Side-chain swaps in an antibody Fv against a Lysinibacillus phage-like protein

The starting design was an antibody Fv modelled against a phage-like protein from Lysinibacillus, possibly a single domain of it.

Target: MPQYKKDDHIINATEKAYEVLYASRGYVPTTEESEYIELYGLSYEELDALQNEMLKKFLDQEEIEYKSRATKKELIALILGDEGVMDGTNGTENTHSNESK

Starting design: VH: EVKLQQSGAELVKPGASVKLSCTASGFSSNVLLSHWVKQRPGQGLEWIGRIIIYYGKTKYDPKFQGKATITVDMYSNIAYLRLTSLTSEDTAVYYCGREDNRNNTLLWGAGTTVTVSS VL: DIELTQSPSSVPVTLGESVSISCRSSTSLEDLNSKTRLYWFLQRPGQSPQLLIYYATNRSSGVSDRFSGSGSGTDFTLRISRVEAGDFGVYYCLQRSHKPHTFGSGTKLEIK

Predicted starting complex, target first:
């Protein structure tokens, strides 16, 4: 959905909604990155309730790689650390990619 | 339980650099955030930045861009804060914080005093 | 930057009294995921900060139920019931909903 900006405020709106509601209020189209996303501190259940696009946007913001076809479970594991991946042993992935030393 | 041990006090001259360390022990292999915070004498707390220890990814307050560099040695479980081009404004206590993003715990070290004097 | 204004800057309190302290944000602290990332810390004299409250209202593990956080949006309150000797020090709020993360100006709780 396209983004529009006024001062520091960014909204998402359809082009029609922008033309009707926001253009006269001083919003303009923007490709500027949206506000900072923070997903650390959310539980598994809270992360699972988010759209995959939000999880990916956070991972992109943090420059953390993920598979293009990653499932939601896989995306959440990158944020929280799967127990098998994050316990300092080889989980479901190569140890050098997911272990803390 | 997690314990945080920070390196000892530093007395340094203006223009020098210093590297502070924060050693963590007693934690599991969770994905953890390590934070750094500054407190000038008689002043409040200022967030400097943080590193995601497992990934080495950093974020900084823009005021500290170019001043501070946060790194980590994942093997030894040590987070570092490097401060460059020191001035009297850098005289402060620097606290490291360690956060487990799955259970919302945040622990702080005892702080490292840096004194910049000519 | 997001400004957090704490009030009062200092408050003298008698042991056993209850007190409330305020943290006001220049913008809403509800993030894009409807999470309010507002934290309260106590820094006792000569000590590092101790986390009391996370996400505006949740007590950190091991923190007495004499501490409670409330508020949303831009206005937040920390209430300390039945103040004890260990409660004196400087209280800071911290927001992590927006970059850069910012601390409030501090409220000193001192013995009356």
């Amino acid at each position: 959905m396209p983004q529009y900006k006024k001062d520091d405020h960014i909204i998402n709106a359809t082009e029609k909604a922008y033309e009707v509601l926001y253009a006269s209020r001083g919003y303009v189209p923007t490709t500027e990155e949206s506000e900072y996303i923070e997903l650390y501190g959310l539980s598994y259940e809270e992360l699972d309730a988010l759209q995959n696009e939000m999880l990916k946007k956070f991972l992109d913001q943090e420059e953390i790689e993920y598979k293009s076809r990653a499932t939601k479970k896989e995306l959440i594991a990158l944020i929280l650390g799967d127990e098998g991946v994050m316990d300092g042993t080889n989980g479901t992935e190569n140890t050098h990619s997911n272990e803390s030393k | 339980e997690v314990k945080l041990q920070q390196s000892g006090a530093e007395l340094v001259k203006p223009g020098a650099s210093v590297k502070l360390s924060c050693t963590a022990s007693g934690f599991s292999s969770n994905v953890l955030l390590s934070h750094w915070v500054k407190q000038r004498p008689g002043q409040g707390l200022e967030w400097i930045g943080r590193i995601i220890i497992y990934y080495g990814k950093t974020k900084y307050d823009p005021k500290f861009q170019g001043k501070a560099t946060i790194t980590v040695d994942m093997y030894s479980n040590i987070a570092y804060l490097r401060l460059t081009s020191l001035t009297s404004e850098d005289t402060a206590v620097y606290y490291c914080g360690r956060e487990d993003n799955r259970n919302n715990t945040l622990l702080w070290g005892a702080g490292t005093t840096v004194t910049v004097s000519s | 930057d997001i400004e957090l204004t704490q009030s009062p800057s200092s408050v003298p309190v008698t042991l056993g009294e209850s007190v409330s302290i305020s943290c006001r944000s220049s913008t809403s602290l509800e993030d894009l995921n409807s999470k309010t990332r507002l934290y309260w810390f106590l820094q006792r004299p000569g000590q590092s900060p101790q986390l009391l409250i996370y996400y505006a209202t949740n007590r950190s593990s091991g923190v007495s139920d004499r501490f409670s956080g409330s508020g949303s949006g831009t206005d937040f309150t920390l209430r300390i019931s039945r103040v004890e000797a260990g409660d004196f020090g400087v209280y800071y709020c911290l927001q992590r909903s927006h970059k850069p993360h910012t601390f409030g100006s501090g409220t000193k709780l001192e013995i009356k």

All structures and binding effects described here were predicted by computer, not measured at the bench. Numbering is sequential along each chain, with binder residues marked VH or VL.

Both chains met at the target loop around Tyr40. VH Leu33, Ile52 and Asn101 lay against that tyrosine, while VL Arg37 and Tyr55 hydrogen-bonded to the loop's backbone. On one flank, VH Arg50 formed a salt bridge with target Glu62, and VH Tyr55 reached target Ile64 and Leu78. On the other, VL Lys35 rested on target Leu42 and paired with Glu46. This design was the first template, the best design so far, from which each candidate was made.

The first candidate carried VH V31F/N101Y. The valine had no stable contact, and the asparagine touched target Tyr40. Once these swaps were adopted, the binder was predicted to hold the target more tightly. In a shifted pose, VH Phe31 lay on target Leu80 and Gly81, while VH Tyr101 stayed against target Tyr40 and hydrogen-bonded to the Ile79 backbone. The larger aromatics probably reached surface that the short side chains could not, though their separate shares were unknown. This became the template.

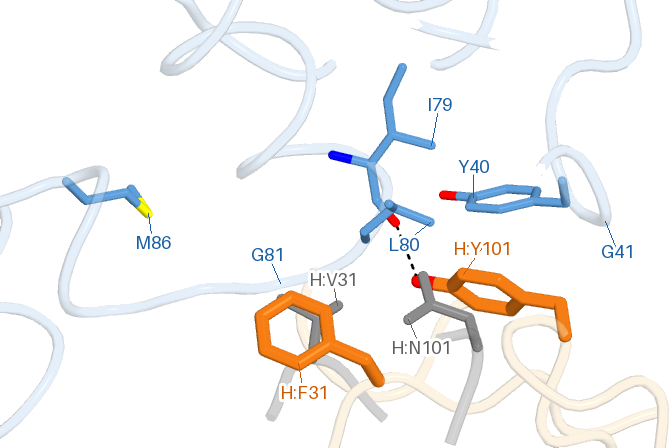
VH V31F/N101Y near target Tyr40, Ile79, Leu80 and Gly81, with old side chains gray, new ones orange and target residues blue. Each close-up shows one of several predicted models, with close polar atoms joined by dashes; the description keeps to bonds found in a majority of the models.

Next came VH K57I with VL N33A. The lysine had touched target Glu63 and hydrogen-bonded to its backbone, and the asparagine had lain against target Leu42 and Leu50. With this pair, the modelled complex seemed more loosely bound. VH Ile57 touched target Glu63 and Ile64 without the hydrogen bond, which a hydrocarbon side chain cannot supply. VL Ala33 kept only target Leu42, and VH Ile52 left target Tyr40 as the pose moved. Any of these losses may have contributed.

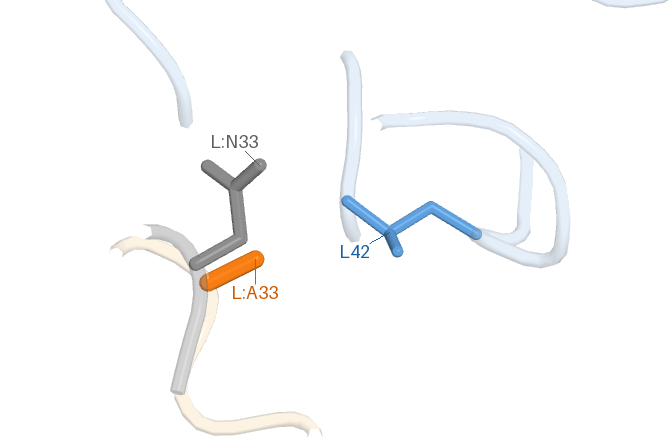
VL N33A beside target Leu42, with the old binder laid onto the new pose.

VL D31A/L32D replaced an aspartate that grazed target Glu38 and a leucine that brushed target Tyr36 and Ile37. Its predicted effect was to weaken binding greatly. No reliable pose emerged, so no new contacts could be read. The old residues may have shaped their loop, or the relocated negative charge may have suited this acidic region poorly.

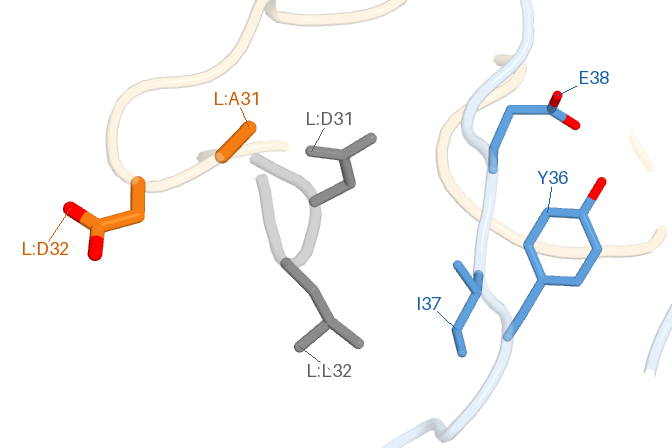
VL D31A/L32D laid onto the template's pose, near target Tyr36, Ile37 and Glu38.

VL K35A/R96D changed the lysine that touched target Leu42 and paired with Glu46, along with an arginine at the edge of target Tyr36. Once both were in place, the binder was expected to bind far more loosely, and it could not be placed with confidence. Removing two positive charges and adding a negative one plausibly worked against a glutamate-rich site.

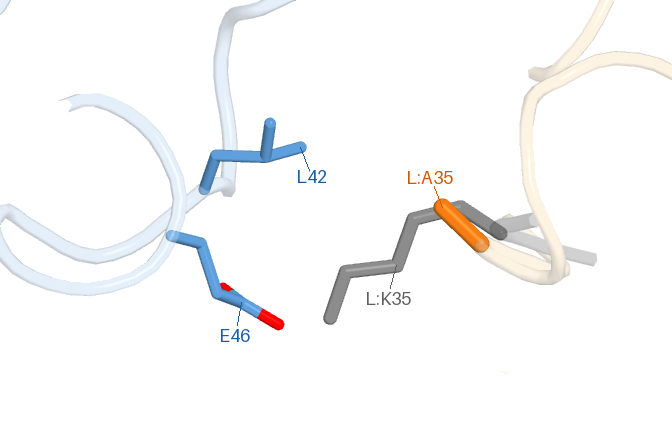
VL K35A laid onto the template's pose, near target Leu42 and Glu46.

VL N33E altered only the asparagine lying on target Leu42 and Leu50. With glutamate there, the computed complex seemed much more loosely bound and had no dependable pose. A likely reason was the cost of stripping water from a charged group to seat it among leucines.

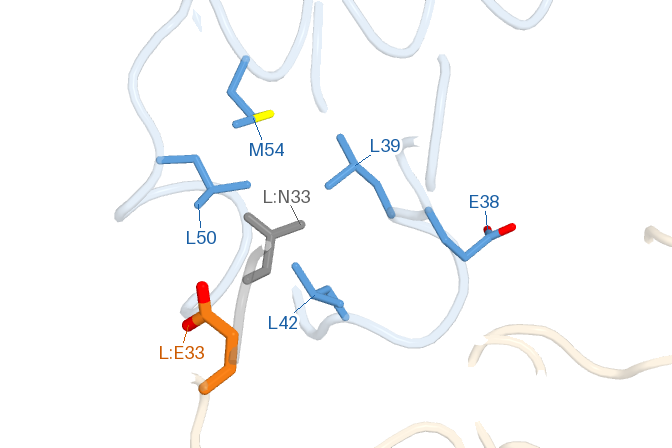
VL N33E laid onto the template's pose, near target Glu38, Leu39, Leu42, Leu50 and Met54.

VL N33A then returned alongside VH T105R. The asparagine still lay on the same target leucines, while the threonine had no lasting contact. What the pair did to predicted binding was strengthen it. VL Ala33 touched target Leu50, and VH Arg105 found no steady partner. Elsewhere, VH Ile52 met target Glu62, VH Lys59 leaned on target Gln61, and VH Tyr101 made a backbone-to-backbone hydrogen bond with target Gly41. Alanine may have suited the leucines, and arginine the target's overall negative charge. Since the same alanine had appeared in a weaker candidate, it could not take the credit alone. Both swaps entered the template.

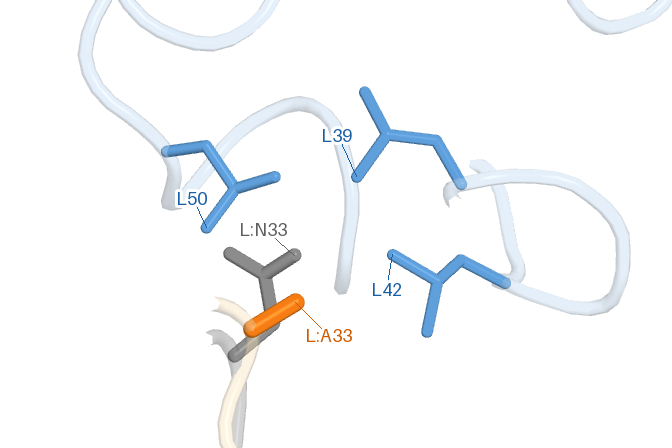
VL N33A near target Leu39, Leu42 and Leu50, with the old binder laid onto the new pose.

VH Y54K was combined with VL K99R. The tyrosine had no regular partner, and the lysine rested on target Tyr36. With these swaps adopted, the binder was predicted to bind more loosely. VH Lys54 hydrogen-bonded to the target Gly81 backbone, and VL Arg99 kept target Tyr36 while forming a salt bridge with Glu62. However, the pose moved and VH Phe31 lost target Leu80 and Gly81. The new polar contacts apparently did not repay the lost packing.

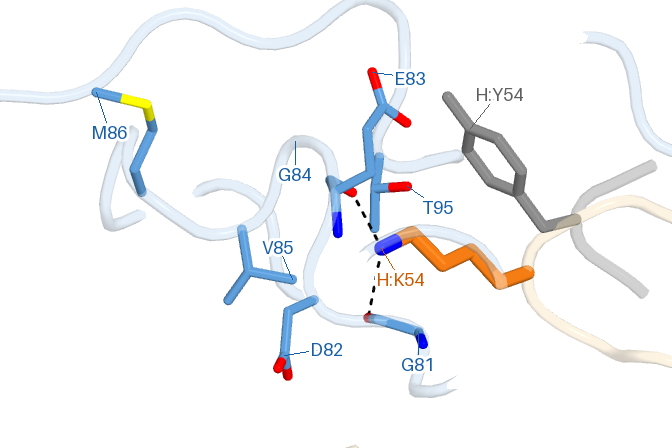
VH Y54K near target Gly81 through Met86.

In VH N30T/Y101F, the asparagine had no steady contact, while the tyrosine touched target Tyr40 and shared a backbone hydrogen bond with Gly41. With both swaps, the modelled complex seemed about as tightly bound. VH Phe101 stayed on target Tyr40, although the backbone bond disappeared, as did a salt bridge from VH Arg102 to target Glu83. The ring therefore appeared to matter more than its hydroxyl. The template was kept unchanged.

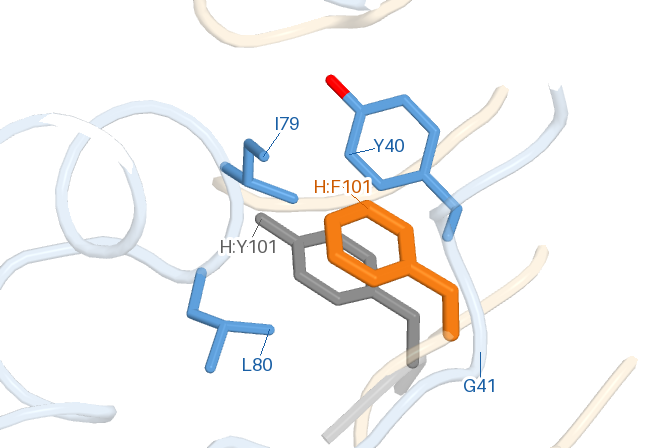
VH Y101F near target Tyr40, Gly41, Ile79 and Leu80.

VH G26P/Y55F replaced a glycine with no stable contact and a tyrosine that lay on target Ile64 and hydrogen-bonded to the Leu78 backbone. The computed effect was a severe weakening of binding, with no trustworthy pose. Phenylalanine lacks the hydroxyl that probably made that bond, and proline restricts a backbone that glycine leaves flexible, so either could have been responsible.

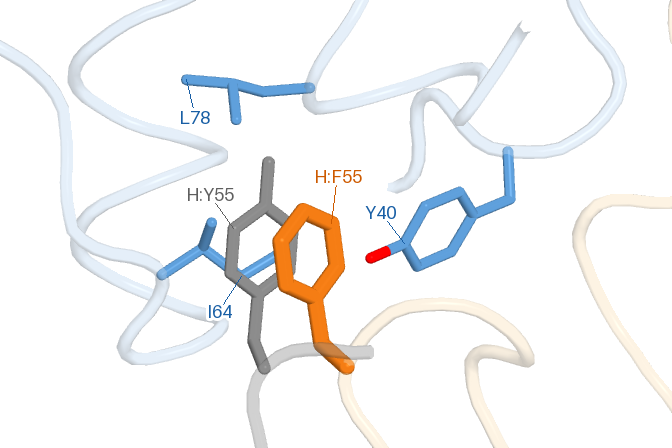
VH Y55F near target Tyr40, Ile64 and Leu78.

VH G26R with VL D31T changed that glycine again, together with the aspartate that skimmed target Glu38. Once these were introduced, the binder was expected to hold on far more loosely, and its position was uncertain. Such faint original contacts did not explain the loss, though altered loop shapes might.

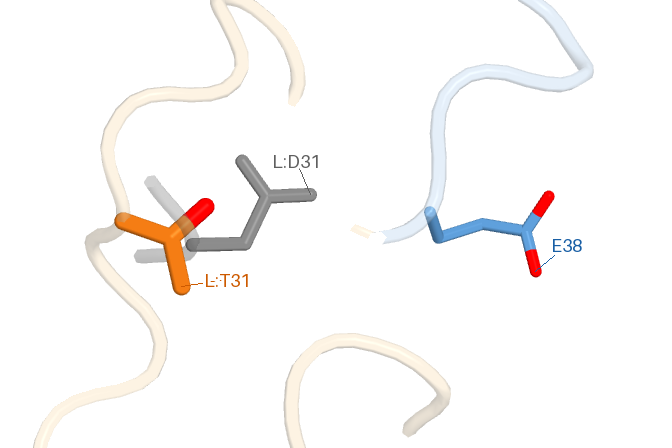
VL D31T laid onto the template's pose, beside target Glu38.

VH F27N exchanged a phenylalanine that had no sustained contact with the target. With this single swap, the predicted complex seemed far more loosely bound. The asparagine found no partner either, but the pose shifted. VH Phe31 came off target Leu80 and Gly81, and VH Tyr101 lost its backbone bond to target Gly41. An aromatic here commonly packs within an antibody's own fold, so it probably supported the loop carrying VH Phe31.

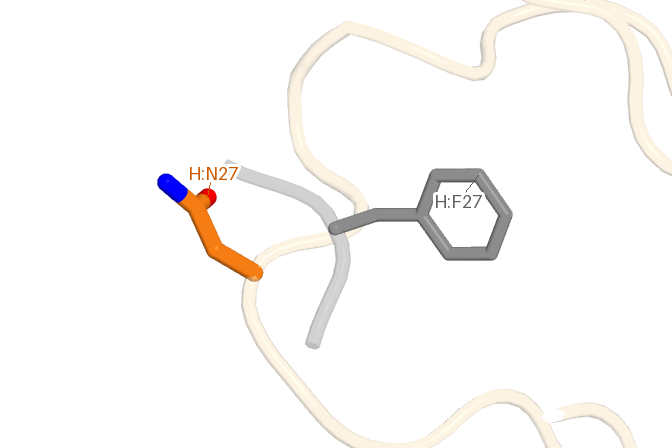
VH F27N, with the old binder laid onto the new pose and no target residue close enough to draw.

VH Y55S changed only the tyrosine that touched target Ile64 and bonded to the Leu78 backbone. What it did to predicted binding was weaken it sharply, leaving no reliable pose. Serine has a hydroxyl too, but was probably too short to reach that backbone or cover the isoleucine. Together with the earlier phenylalanine candidate, this suggested a need for both ring and hydroxyl, although the hydroxyl was never tested alone.

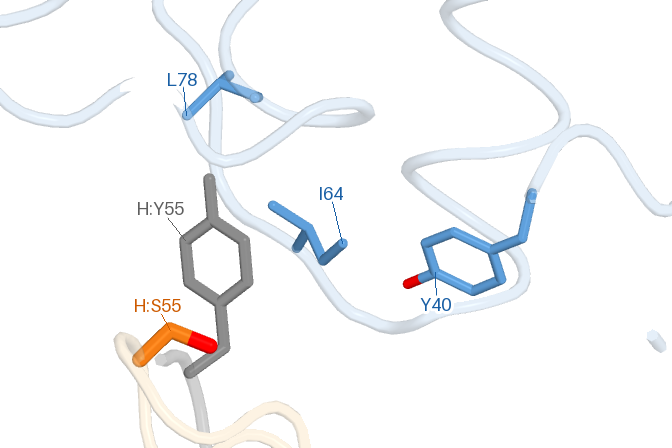
VH Y55S near target Tyr40, Ile64 and Leu78.

VH G26S came with VL S97H. The glycine had no steady partner, and the serine only brushed target Tyr36. Once both were adopted, the binder was modelled as binding more loosely. VL His97 grazed target Tyr36 and Glu38. The shifted pose brought some new contacts, but VH Phe31 left target Leu80 and Gly81, and VH Ile52 left target Tyr40, which likely cost more. Every candidate replacing VH Gly26 fared worse, though each carried a second swap.

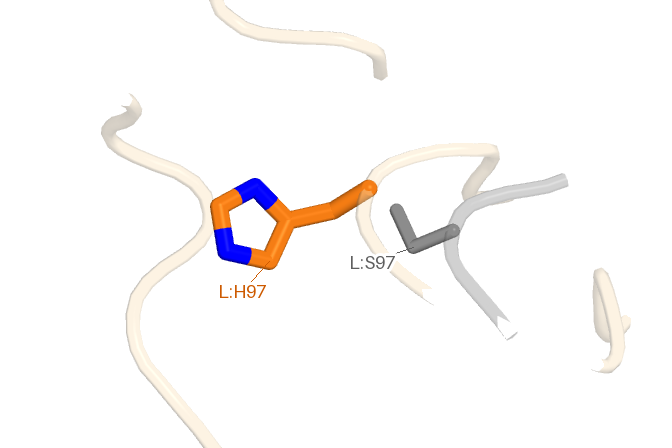
VL S97H, with no target residue close enough to draw.

VL R37F replaced an arginine that lay against target Glu38 and hydrogen-bonded to the backbones of Glu38 and Tyr40. With phenylalanine there, the computed complex seemed more tightly bound. In an adjusted pose, the ring spread across target Glu38, Tyr40, Gly41 and Leu42. VH Phe31 gained target Ile79, and VH Arg50 hydrogen-bonded to target Tyr36. Broad packing on the loop apparently outweighed the lost hydrogen bonds, perhaps because a ring is cheaper to bury than a charge. This candidate became the template.

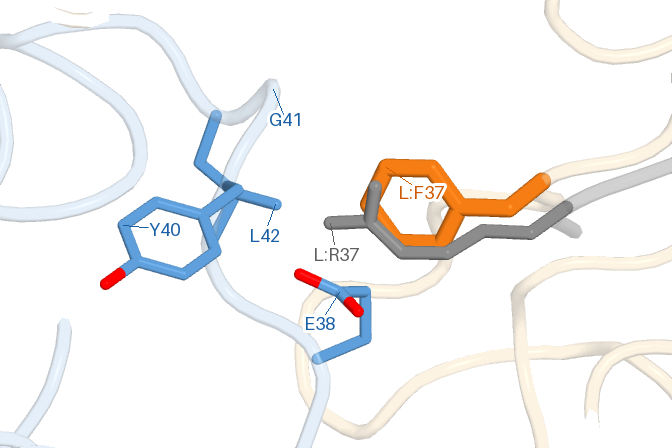
VL R37F near target Glu38, Tyr40, Gly41 and Leu42, with the old binder laid onto the new pose.

VH F31Q exchanged the ring that now covered target Ile79, Leu80 and Gly81. Its effect on modelled binding was to weaken it. Glutamine retained only target Gly81, suggesting that a polar amide was a poor match for the two hydrophobic residues. This single swap supported a contribution from VH Phe31 itself.

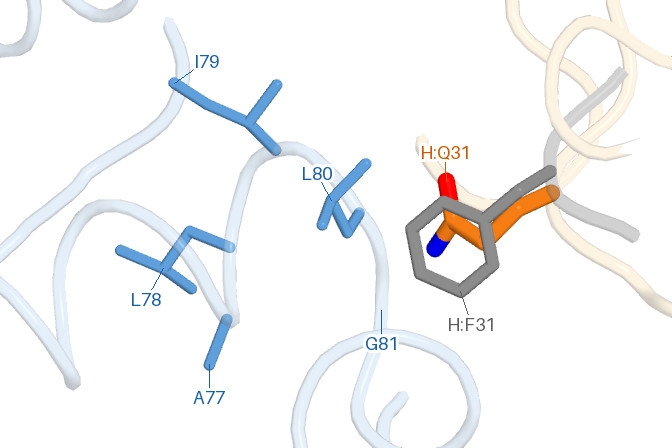
VH F31Q near target Ala77 through Gly81.

VL R96I changed an arginine that, in this template, rested on target Glu38, formed a salt bridge with it and hydrogen-bonded to the Tyr40 backbone. Once isoleucine was in place, the binder was predicted to bind more loosely. The pose shifted, and VL Ile96 still touched target Glu38 but made neither polar interaction. Packing alone seemed insufficient here.

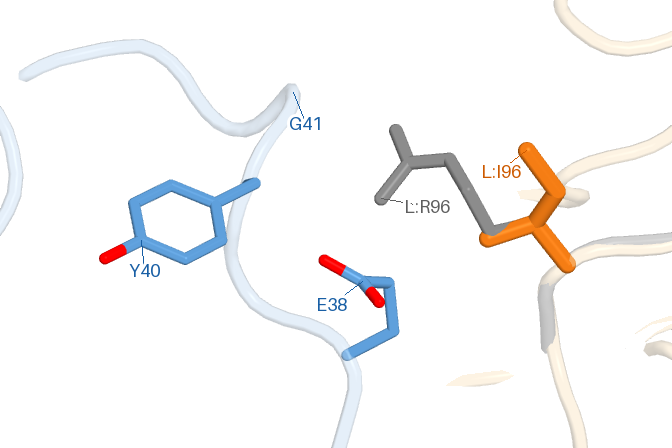
VL R96I near target Glu38, Tyr40 and Gly41.

VH Y54N/K57T replaced a tyrosine without a stable contact and the lysine lying on target Glu63. With these swaps, the modelled complex seemed more loosely bound. VH Asn54 skimmed target Gly81 and Thr92, while VH Thr57 kept target Glu63 and hydrogen-bonded to the Glu62 backbone. As the pose moved, VH Phe31 lost target Ile79, Leu80 and Gly81, which was probably the larger effect. The template stood.

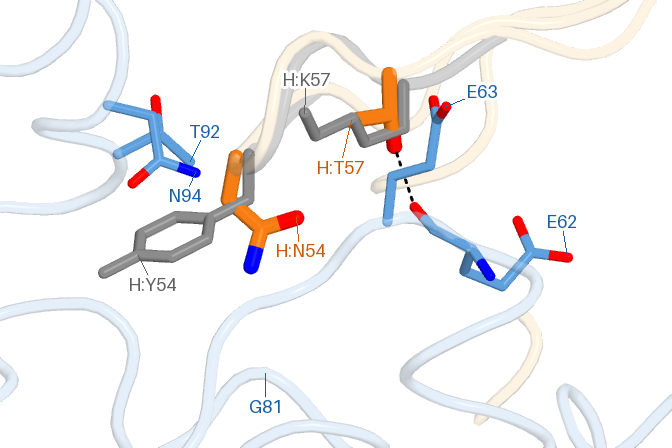
VH Y54N/K57T near target Glu62, Glu63, Gly81 and Thr92, with the old binder laid onto the new pose.

The best design overall carried VH V31F/N101Y/T105R and VL N33A/R37F. It was predicted to bind far better than the starting design, with a confidently modelled interface.

Final design: VH: EVKLQQSGAELVKPGASVKLSCTASGFSSNFLLSHWVKQRPGQGLEWIGRIIIYYGKTKYDPKFQGKATITVDMYSNIAYLRLTSLTSEDTAVYYCGREDYRNNRLLWGAGTTVTVSS VL: DIELTQSPSSVPVTLGESVSISCRSSTSLEDLASKTFLYWFLQRPGQSPQLLIYYATNRSSGVSDRFSGSGSGTDFTLRISRVEAGDFGVYYCLQRSHKPHTFGSGTKLEIK

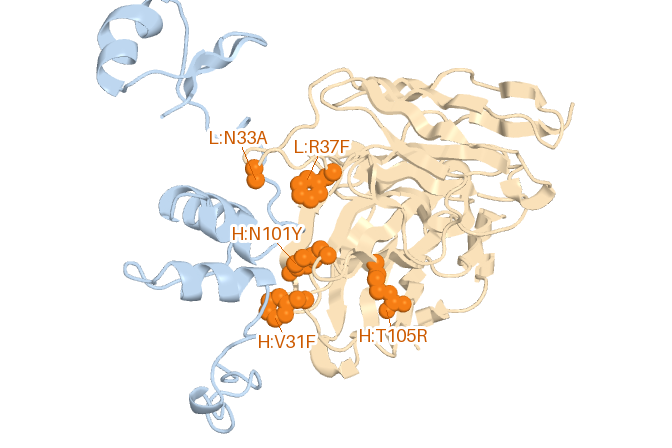
The whole final complex, with the target pale blue, the binder pale orange and side chains that differ from the start as orange spheres.

The predictions favored aromatic rings on the target's two central stretches: VL Phe37 across target Glu38 to Leu42, VH Phe31 on target Ile79 to Gly81, and tyrosine or phenylalanine at VH 101 against target Tyr40. They also favored keeping VH Tyr55 for target Ile64 and the Leu78 backbone. Around these rings, positive side chains met target glutamates, with VL Arg96 at Glu38, VL Lys35 at Glu46, VH Arg50 at Glu62 and VH Arg102 at Glu83. A small, neutral residue fitted VL 33, beside the target's leucines.

The predictions went against candidates that put acidic residues at VL 32, 33 or 96, although only VL N33E was tested alone. They also discouraged disturbing likely loop supports, most clearly VH Phe27 and possibly VH Gly26 and VL Asp31. Extra hydrogen bonds or salt bridges brought no predicted gain when VH Phe31 lost its place on the target.